The site on this target, a SWIM-type domain-containing protein from bats (Chiroptera), posed a problem of mixed chemistry. Nonpolar side chains on its helices lay between acidic residues and loops with exposed backbone. A binder had to cover the greasy surface while leaving the nearby polar groups either paired or open to water.

The target sequence was: MADALAAVTLPTVVEELLNEMAAAVQESARIPDEHLLSLKFIFGSSAIQALDLVDQQSVTLISSPSGRQVYQVLGSSGKTYICLASCHYCSCPAFAFSVLRKSDSLLCKHLLAVYLSQVMRTCQQLSVSDKQLTEILMQKKQKA

The starting design, a 70-residue helical minibinder, was: SIPELFKELEKLIKEAEGSKFKNQAKYLKKRAKELKKLFEKTNDPKILKLIAKILRIIIRLIEYYKELDQ

Predicted complex (target, then binder):
Amino acid sequence: MADALAAVTLPTVVEELLNEMAAAVQESARIPDEHLLSLKFIFGSSAIQALDLVDQQSVTLISSPSGRQVYQVLGSSGKTYICLASCHYCSCPAFAFSVLRKSDSLLCKHLLAVYLSQVMRTCQQLSVSDKQLTEILMQKKQKA
Amino acid sequence: SIPELFKELEKLIKEAEGSKFKNQAKYLKKRAKELKKLFEKTNDPKILKLIAKILRIIIRLIEYYKELDQ
Repeated sequence: MADALAAVTLPTVVEELLNEMAAAVQESARIPDEHLLSLKFIFGSSAIQALDLVDQQSVTLISSPSGRQVYQVLGSSGKTYICLASCHYCSCPAFAFSVLRKSDSLLCKHLLAVYLSQVMRTCQQLSVSDKQLTEILMQKKQKA
Repeated sequence: SIPELFKELEKLIKEAEGSKFKNQAKYLKKRAKELKKLFEKTNDPKILKLIAKILRIIIRLIEYYKELDQ
């Protein structure tokens, strides 16, 4: 319910770019300079910040036995944000404000970091129970 | 050609500035201005090819937002 209100559509042309990058990474183990420049021109500073998050291993794929998956991204403040790649969503408050207010990016850095971590195949992985995953999805506090 | 791509993009941006996606159009207008400056300063065929590729991506992004506005 709450996640449906925040759903965002990823443009097809961005999906195509990410797929080209994934193919290139598979061949050369790095993102080519051409693709890095395209990312910078399209996404601005959010591209740089997203690559930093990937390099810092800040993106974790959380899985449960039911097969459900979410991504967790550790921000610089120590706060964590939940990203649902399947519906192109990020829980960070900057998502709407960065796109709408500053005209500085089409995606927030956390969601872009999730997509880039998939391209680079460098996500941290964490297995949790189905109950714990439901609590994360409902944005209830984890045990302190 | 690259000049024709810039002309097409300017038209699409003007149309999108009157829509729900005017902020995205504003953002992409800034990106296009930076790309035009690069185009005016280079004769390198590799860079020209990259400029054309990025322009086509930006055009497709504007078209995407226009379709969502319908």

All structures and binding effects described here were computed, and would need experiments to confirm them. Each candidate was made from the working design, meaning the best one so far, and judged against it.

The first candidate combined Asn23Leu and Arg31Trp in the binder's second helix, where Asn23 had grazed target Ser103 and Arg31 had rested on target Phe41. This variant was predicted to bind far worse. It had no reliable placement on the target, so no new contacts could be read. Either nonpolar replacement might have been a poor match for the polar backbone nearby.

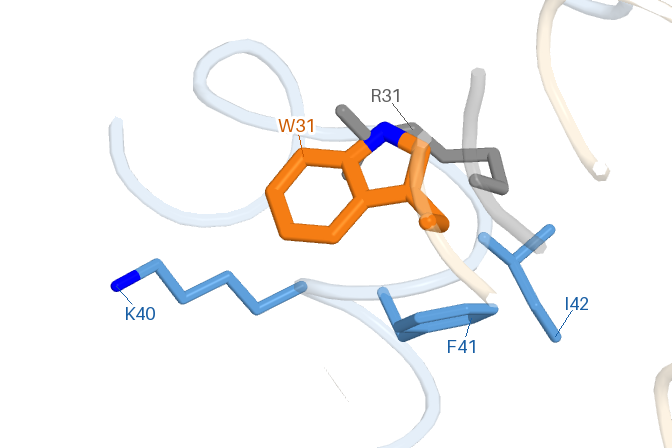
Arg31Trp is shown with the old side chain in gray, the new one in orange, and target Lys40, Phe41 and Ile42 in blue. Dashes in these pictures mark polar contacts in a single prediction; the discussion ignores those that don't recur across predictions.

Tyr27Thr, Lys53Leu and Arg60His came next. Tyr27 had hydrogen-bonded to the backbone of target Ile42 and Phe43 and lain against the loop from Asp104 to Leu106. Lys53 had formed salt bridges with target Glu20 and Glu34, and Arg60 with target Glu16 while touching Val13. Predicted affinity was greatly diminished. No convincing complex emerged, plausibly because an aromatic anchor and the complementary charges disappeared together.

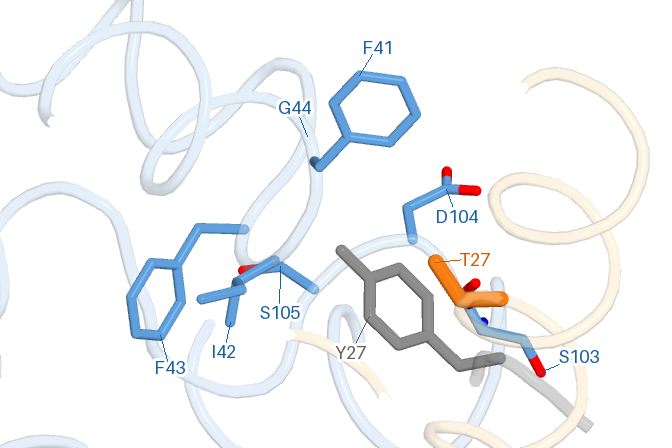
Tyr27Thr is overlaid on the earlier design's pose, near target Ile42, Phe43 and Asp104.

Gln24Tyr and Leu35Glu replaced a glutamine that had brushed target Leu106 and a leucine that had leaned on target Phe41. The computed verdict on binding was strongly unfavorable. The binding geometry was uncertain, but a carboxylate beside a phenyl ring would lose water and gain no partner, making Glu35 a reasonable suspect.

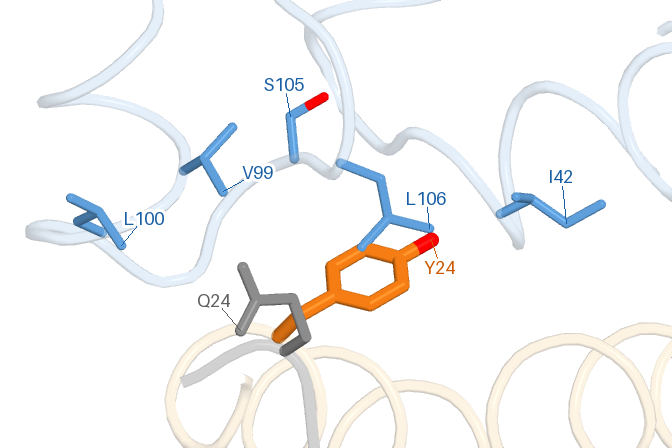
Gln24Tyr is overlaid on the earlier design's pose, near target Val99, Ser105 and Leu106.

Gln24Val changed that same glutamine beside target Leu106, this time alone. I would call it neutral for predicted binding, and the starting design stayed in place. Val24 met target Ser103 and formed a hydrogen bond with it, backbone to backbone. Such a bond uses no side-chain atoms, and here it brought no evident advantage.

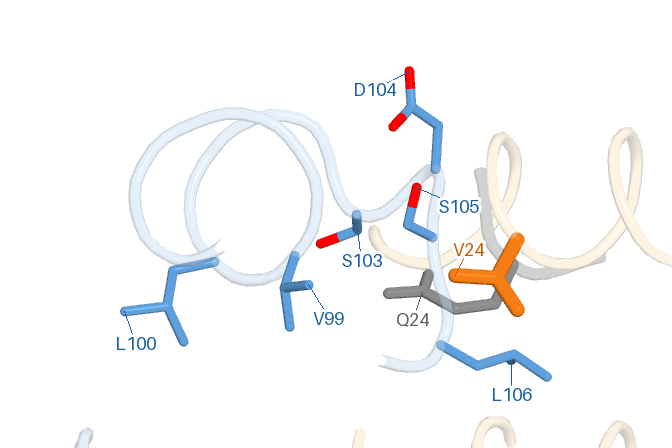
Gln24Val appears beside target Ser103, Asp104, Ser105 and Leu106.

Tyr27Trp and Arg60Ile altered the tyrosine bonded to the backbone of target Ile42 and Phe43, and the arginine paired with target Glu16. Modelled affinity was far lower than for the working design. No dependable pose was found. The larger indole may have fitted badly, or the loss of the salt bridge may have mattered, and this pair could not separate the two.

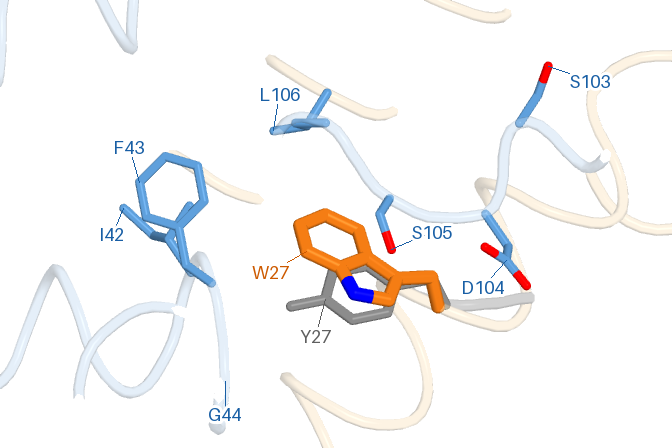
Tyr27Trp is drawn among target Ile42, Phe43, Asp104 and Leu106.

Tyr64His, in the binder's third helix, exchanged a ring that had contacted target Thr9 and Pro11. The takeaway was that predicted binding improved, and this became the working design. His64 kept only the contact with Pro11. A smaller polar ring perhaps suited this edge of the site, although the contacts alone did not explain the gain.

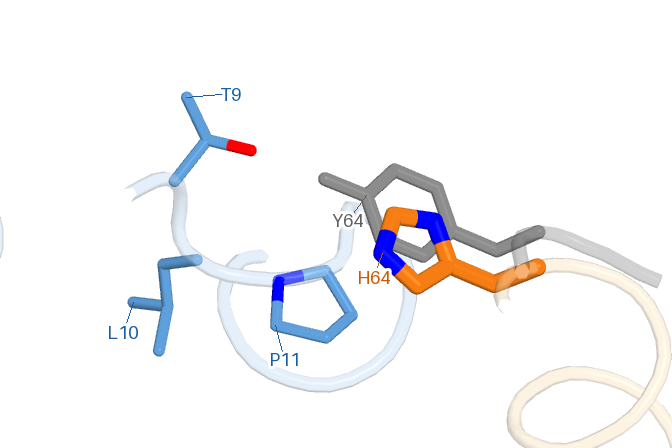
Tyr64His is shown next to target Thr9, Leu10 and Pro11.

Lys53Ile and Leu61Ala followed. In the updated model, Lys53 had paired with target Glu20, and Leu61 had nestled among target Pro11, Val13 and Leu106. The variant was expected to bind much more weakly, and it could not be positioned with confidence. Alanine would probably leave a hollow in that nonpolar cluster, while isoleucine offered the glutamate no charge.

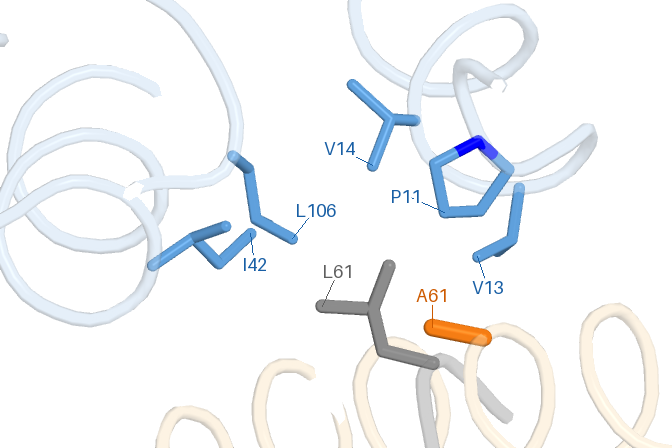
Leu61Ala faces target Pro11, Val13, Val14, Ile42 and Leu106.

Arg31Tyr was paired with Leu50Gly. Arg31 had by now hydrogen-bonded to the backbone of target Lys40 and Phe41, and Leu50, in the third helix, had touched target Glu34 and Leu37. Computed affinity fell sharply. Tyr31 lay against target Phe41 and Gly44 without the arginine's bonds, and Gly50 scarcely reached Leu37. Binder Ile54 picked up Leu37, but Tyr27 lost its bond to target Ile42. Both the missing hydrogen bonds and glycine's tendency to loosen helices could have contributed.

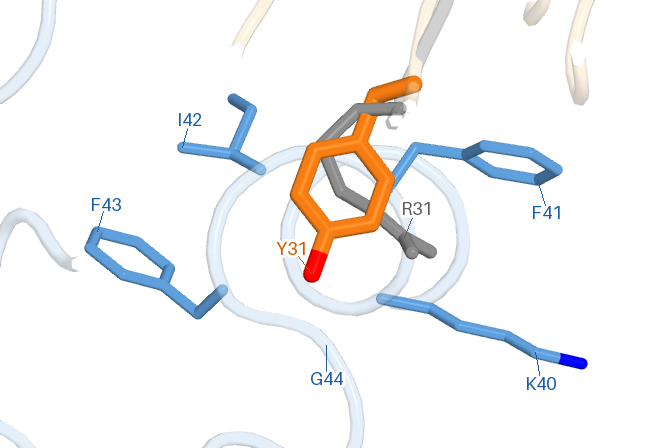
Arg31Tyr is drawn with the target stretch from Lys40 to Gly44.

Lys20His changed a binder loop residue that had formed a salt bridge with target Asp3. The modelled verdict on binding was neutral, and the substitution was not kept. His20 only skimmed Asp3, while binder Phe21 gained contact with target Ala6. The salt bridge was probably worth little, as is common for ion pairs near water.

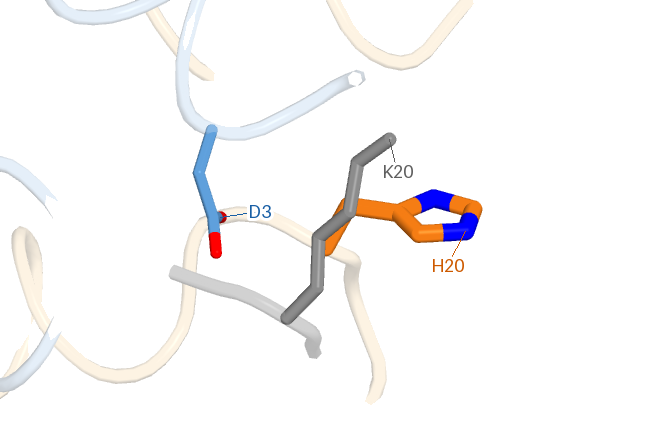
Lys20His appears opposite target Asp3.

Gln24Thr and Leu35Lys replaced residues that had sat against target Ser103 and Phe41, respectively. I would call this pair a heavy loss for predicted binding. It yielded no trustworthy complex. Both charges tried at position 35 had now accompanied large setbacks, suggesting that Phe41 needed a nonpolar neighbor there, though position 24 had changed each time too.

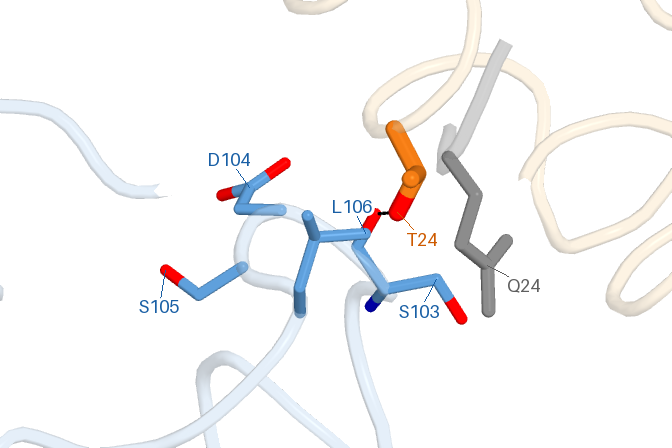
Gln24Thr is shown along the target loop from Ser103 to Leu106.

Asn23Gly removed a side chain that had hydrogen-bonded to the backbone of target Lys102 and touched both Lys102 and Ser103. Predicted affinity was similar, so the working design stood. Gly23 made only glancing contact with Ser103, while binder Phe21 reached target Ala2 and Ala6, and binder Tyr65 also reached Ala6. Either the asparagine contributed little or these contacts compensated.

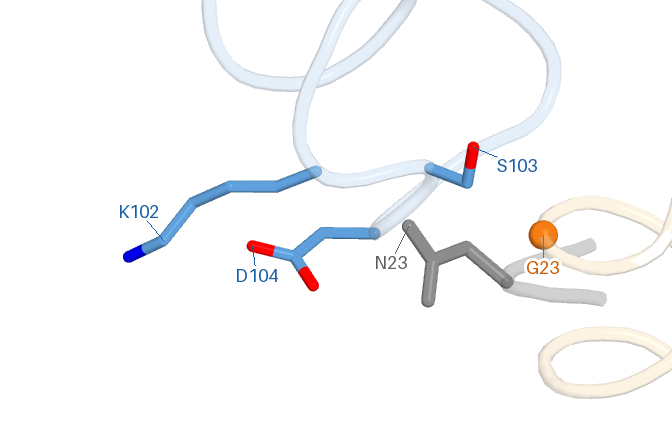
Asn23Gly sits beside target Lys102, Ser103 and Asp104.

Lys20Glu and Glu34Leu reversed the charge facing target Asp3 and replaced the binder glutamate lying against target Phe41. The upshot was that computed binding held steady, and neither was adopted. Glu20 touched target Ala2, Leu34 hardly met Phe41, and binder Leu50 lost contact with target Glu34. The salt bridge to Asp3 again looked dispensable, and a greasier side chain had not guaranteed closer packing.

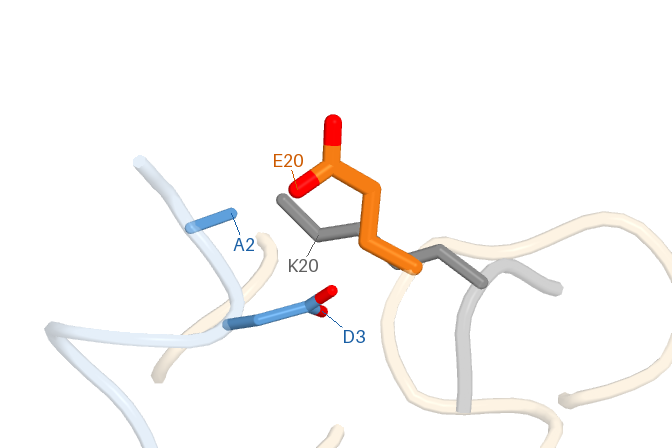
Lys20Glu is drawn with target Ala2 and Asp3.

Asn23His and Tyr27Phe changed two side chains that had bonded to target backbone, the first at Lys102 and the second at Ile42 and Phe43. The variant was predicted to bind about equally well and was set aside. His23 hydrogen-bonded with target Arg101 and Ser103, and binder Arg31 settled against target Phe41. Phe27 lacked the hydroxyl's bonds but contacted target Phe43 and the loop from Ser103 to Leu106. The ring may therefore have mattered more than the hydroxyl, unless His23 masked a loss.

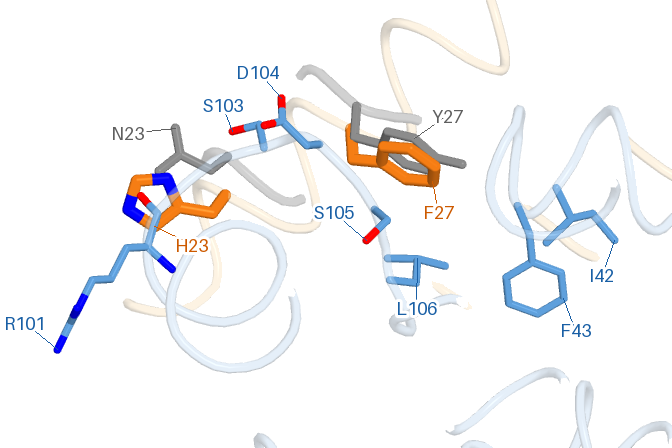
Tyr27Phe and Asn23His appear with target Ile42, Phe43, Arg101, Ser103 and Leu106.

Gln24Lys and Leu38Tyr, both in the second helix, replaced residues that had touched target Ser103 and Phe41, respectively. Expected affinity improved, and both entered the working design. Lys24 hydrogen-bonded to Ser103 and to the backbone of target Ser105, besides making the backbone-to-backbone bond seen with Val24. Tyr38 stayed on Phe41, while binder Arg31 traded its bond to that residue's backbone for packing against target Phe41 and Ile42. The gain could have come from lysine satisfying polar loop atoms, from a broader ring covering Phe41, or from both.

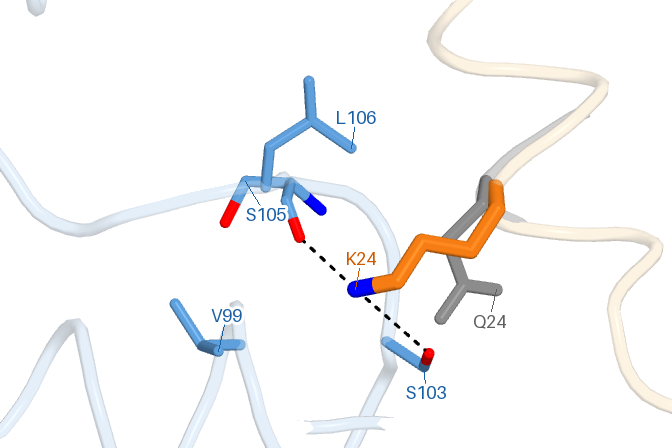
Gln24Lys is shown with target Val99, Ser103, Ser105 and Leu106.

Lys20Arg, Phe21Tyr and Leu50Thr arrived together. Lys20 had paired with target Asp3, Phe21 had lacked a consistent target partner, and Leu50 had contacted target Glu34 and Leu37. The predicted verdict on binding was favorable, and all three were carried forward. Arg20 only brushed Asp3, Tyr21 still had no regular partner, and Thr50 kept the leucine's contacts, while binder Ile54 gained target Leu37. A small polar residue may have suited the spot beside the target glutamate, but no single substitution could be credited.

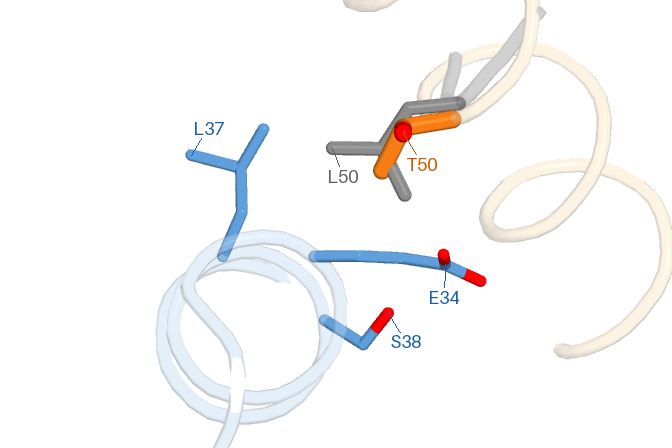
Leu50Thr lies near target Glu34, Leu37 and Ser38.

Leu68Gln changed a residue near the end of the third helix that had rested on target Ala6. I would call it a draw for modelled binding, and leucine was retained. Gln68 preserved the contact and added a hydrogen bond to the backbone of Ala6, which probably just replaced one with water.

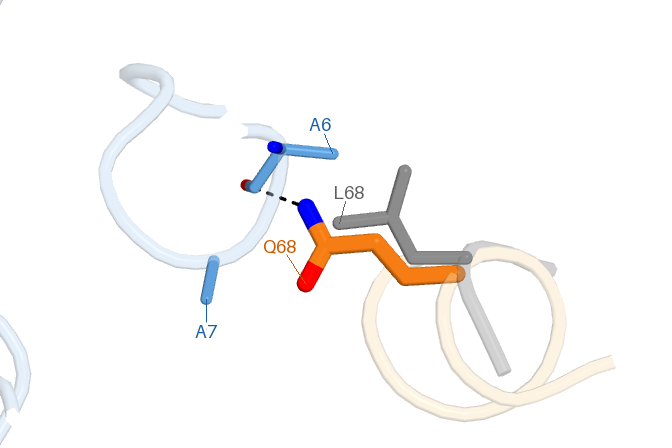
Leu68Gln is drawn beside target Ala6 and Ala7.

The best design overall carried Lys20Arg, Phe21Tyr, Gln24Lys, Leu38Tyr, Leu50Thr and Tyr64His. It was predicted to bind far better than the starting design, with a confidently modelled interface.

Its sequence was: SIPELFKELEKLIKEAEGSRYKNKAKYLKKRAKELKKYFEKTNDPKILKTIAKILRIIIRLIEHYKELDQ

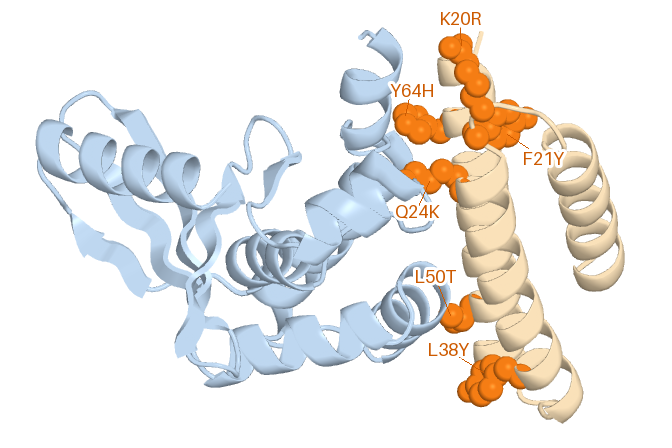
The whole final complex is shown with the target in pale blue, the binder in pale orange, and side chains that differ from the start as orange spheres.

Taken together, the predictions favored a nonpolar center spread across two binder helices. Leu35, Tyr38, Ile54 and the long side chain of Arg31 surrounded target Phe41, while Ile57 and Leu61 covered the patch formed by target Pro11, Val13 and Ile42. Binder position 27 suited a six-membered aromatic ring, with tyrosine also bonding to target backbone. Around that center, the models favored positive charges at binder positions 53 and 60, facing target Glu16, Glu20 and Glu34, and histidine at 64 against target Pro11. Lysine at 24, beside the target's Ser103 loop, and threonine at 50 were also favored, although His64 was the only gain isolated by a single substitution. Binder positions 20, 23 and 68 accepted some variety.

The predictions argued against a charge at binder position 35, a bulky aromatic at 31, threonine or tryptophan at 27, loss of the positive charges at 53 and 60, and trimming 61 to alanine or 50 to glycine. Each of those warnings came from a candidate with several substitutions, so each marked a likely risk whose individual cost remained unknown.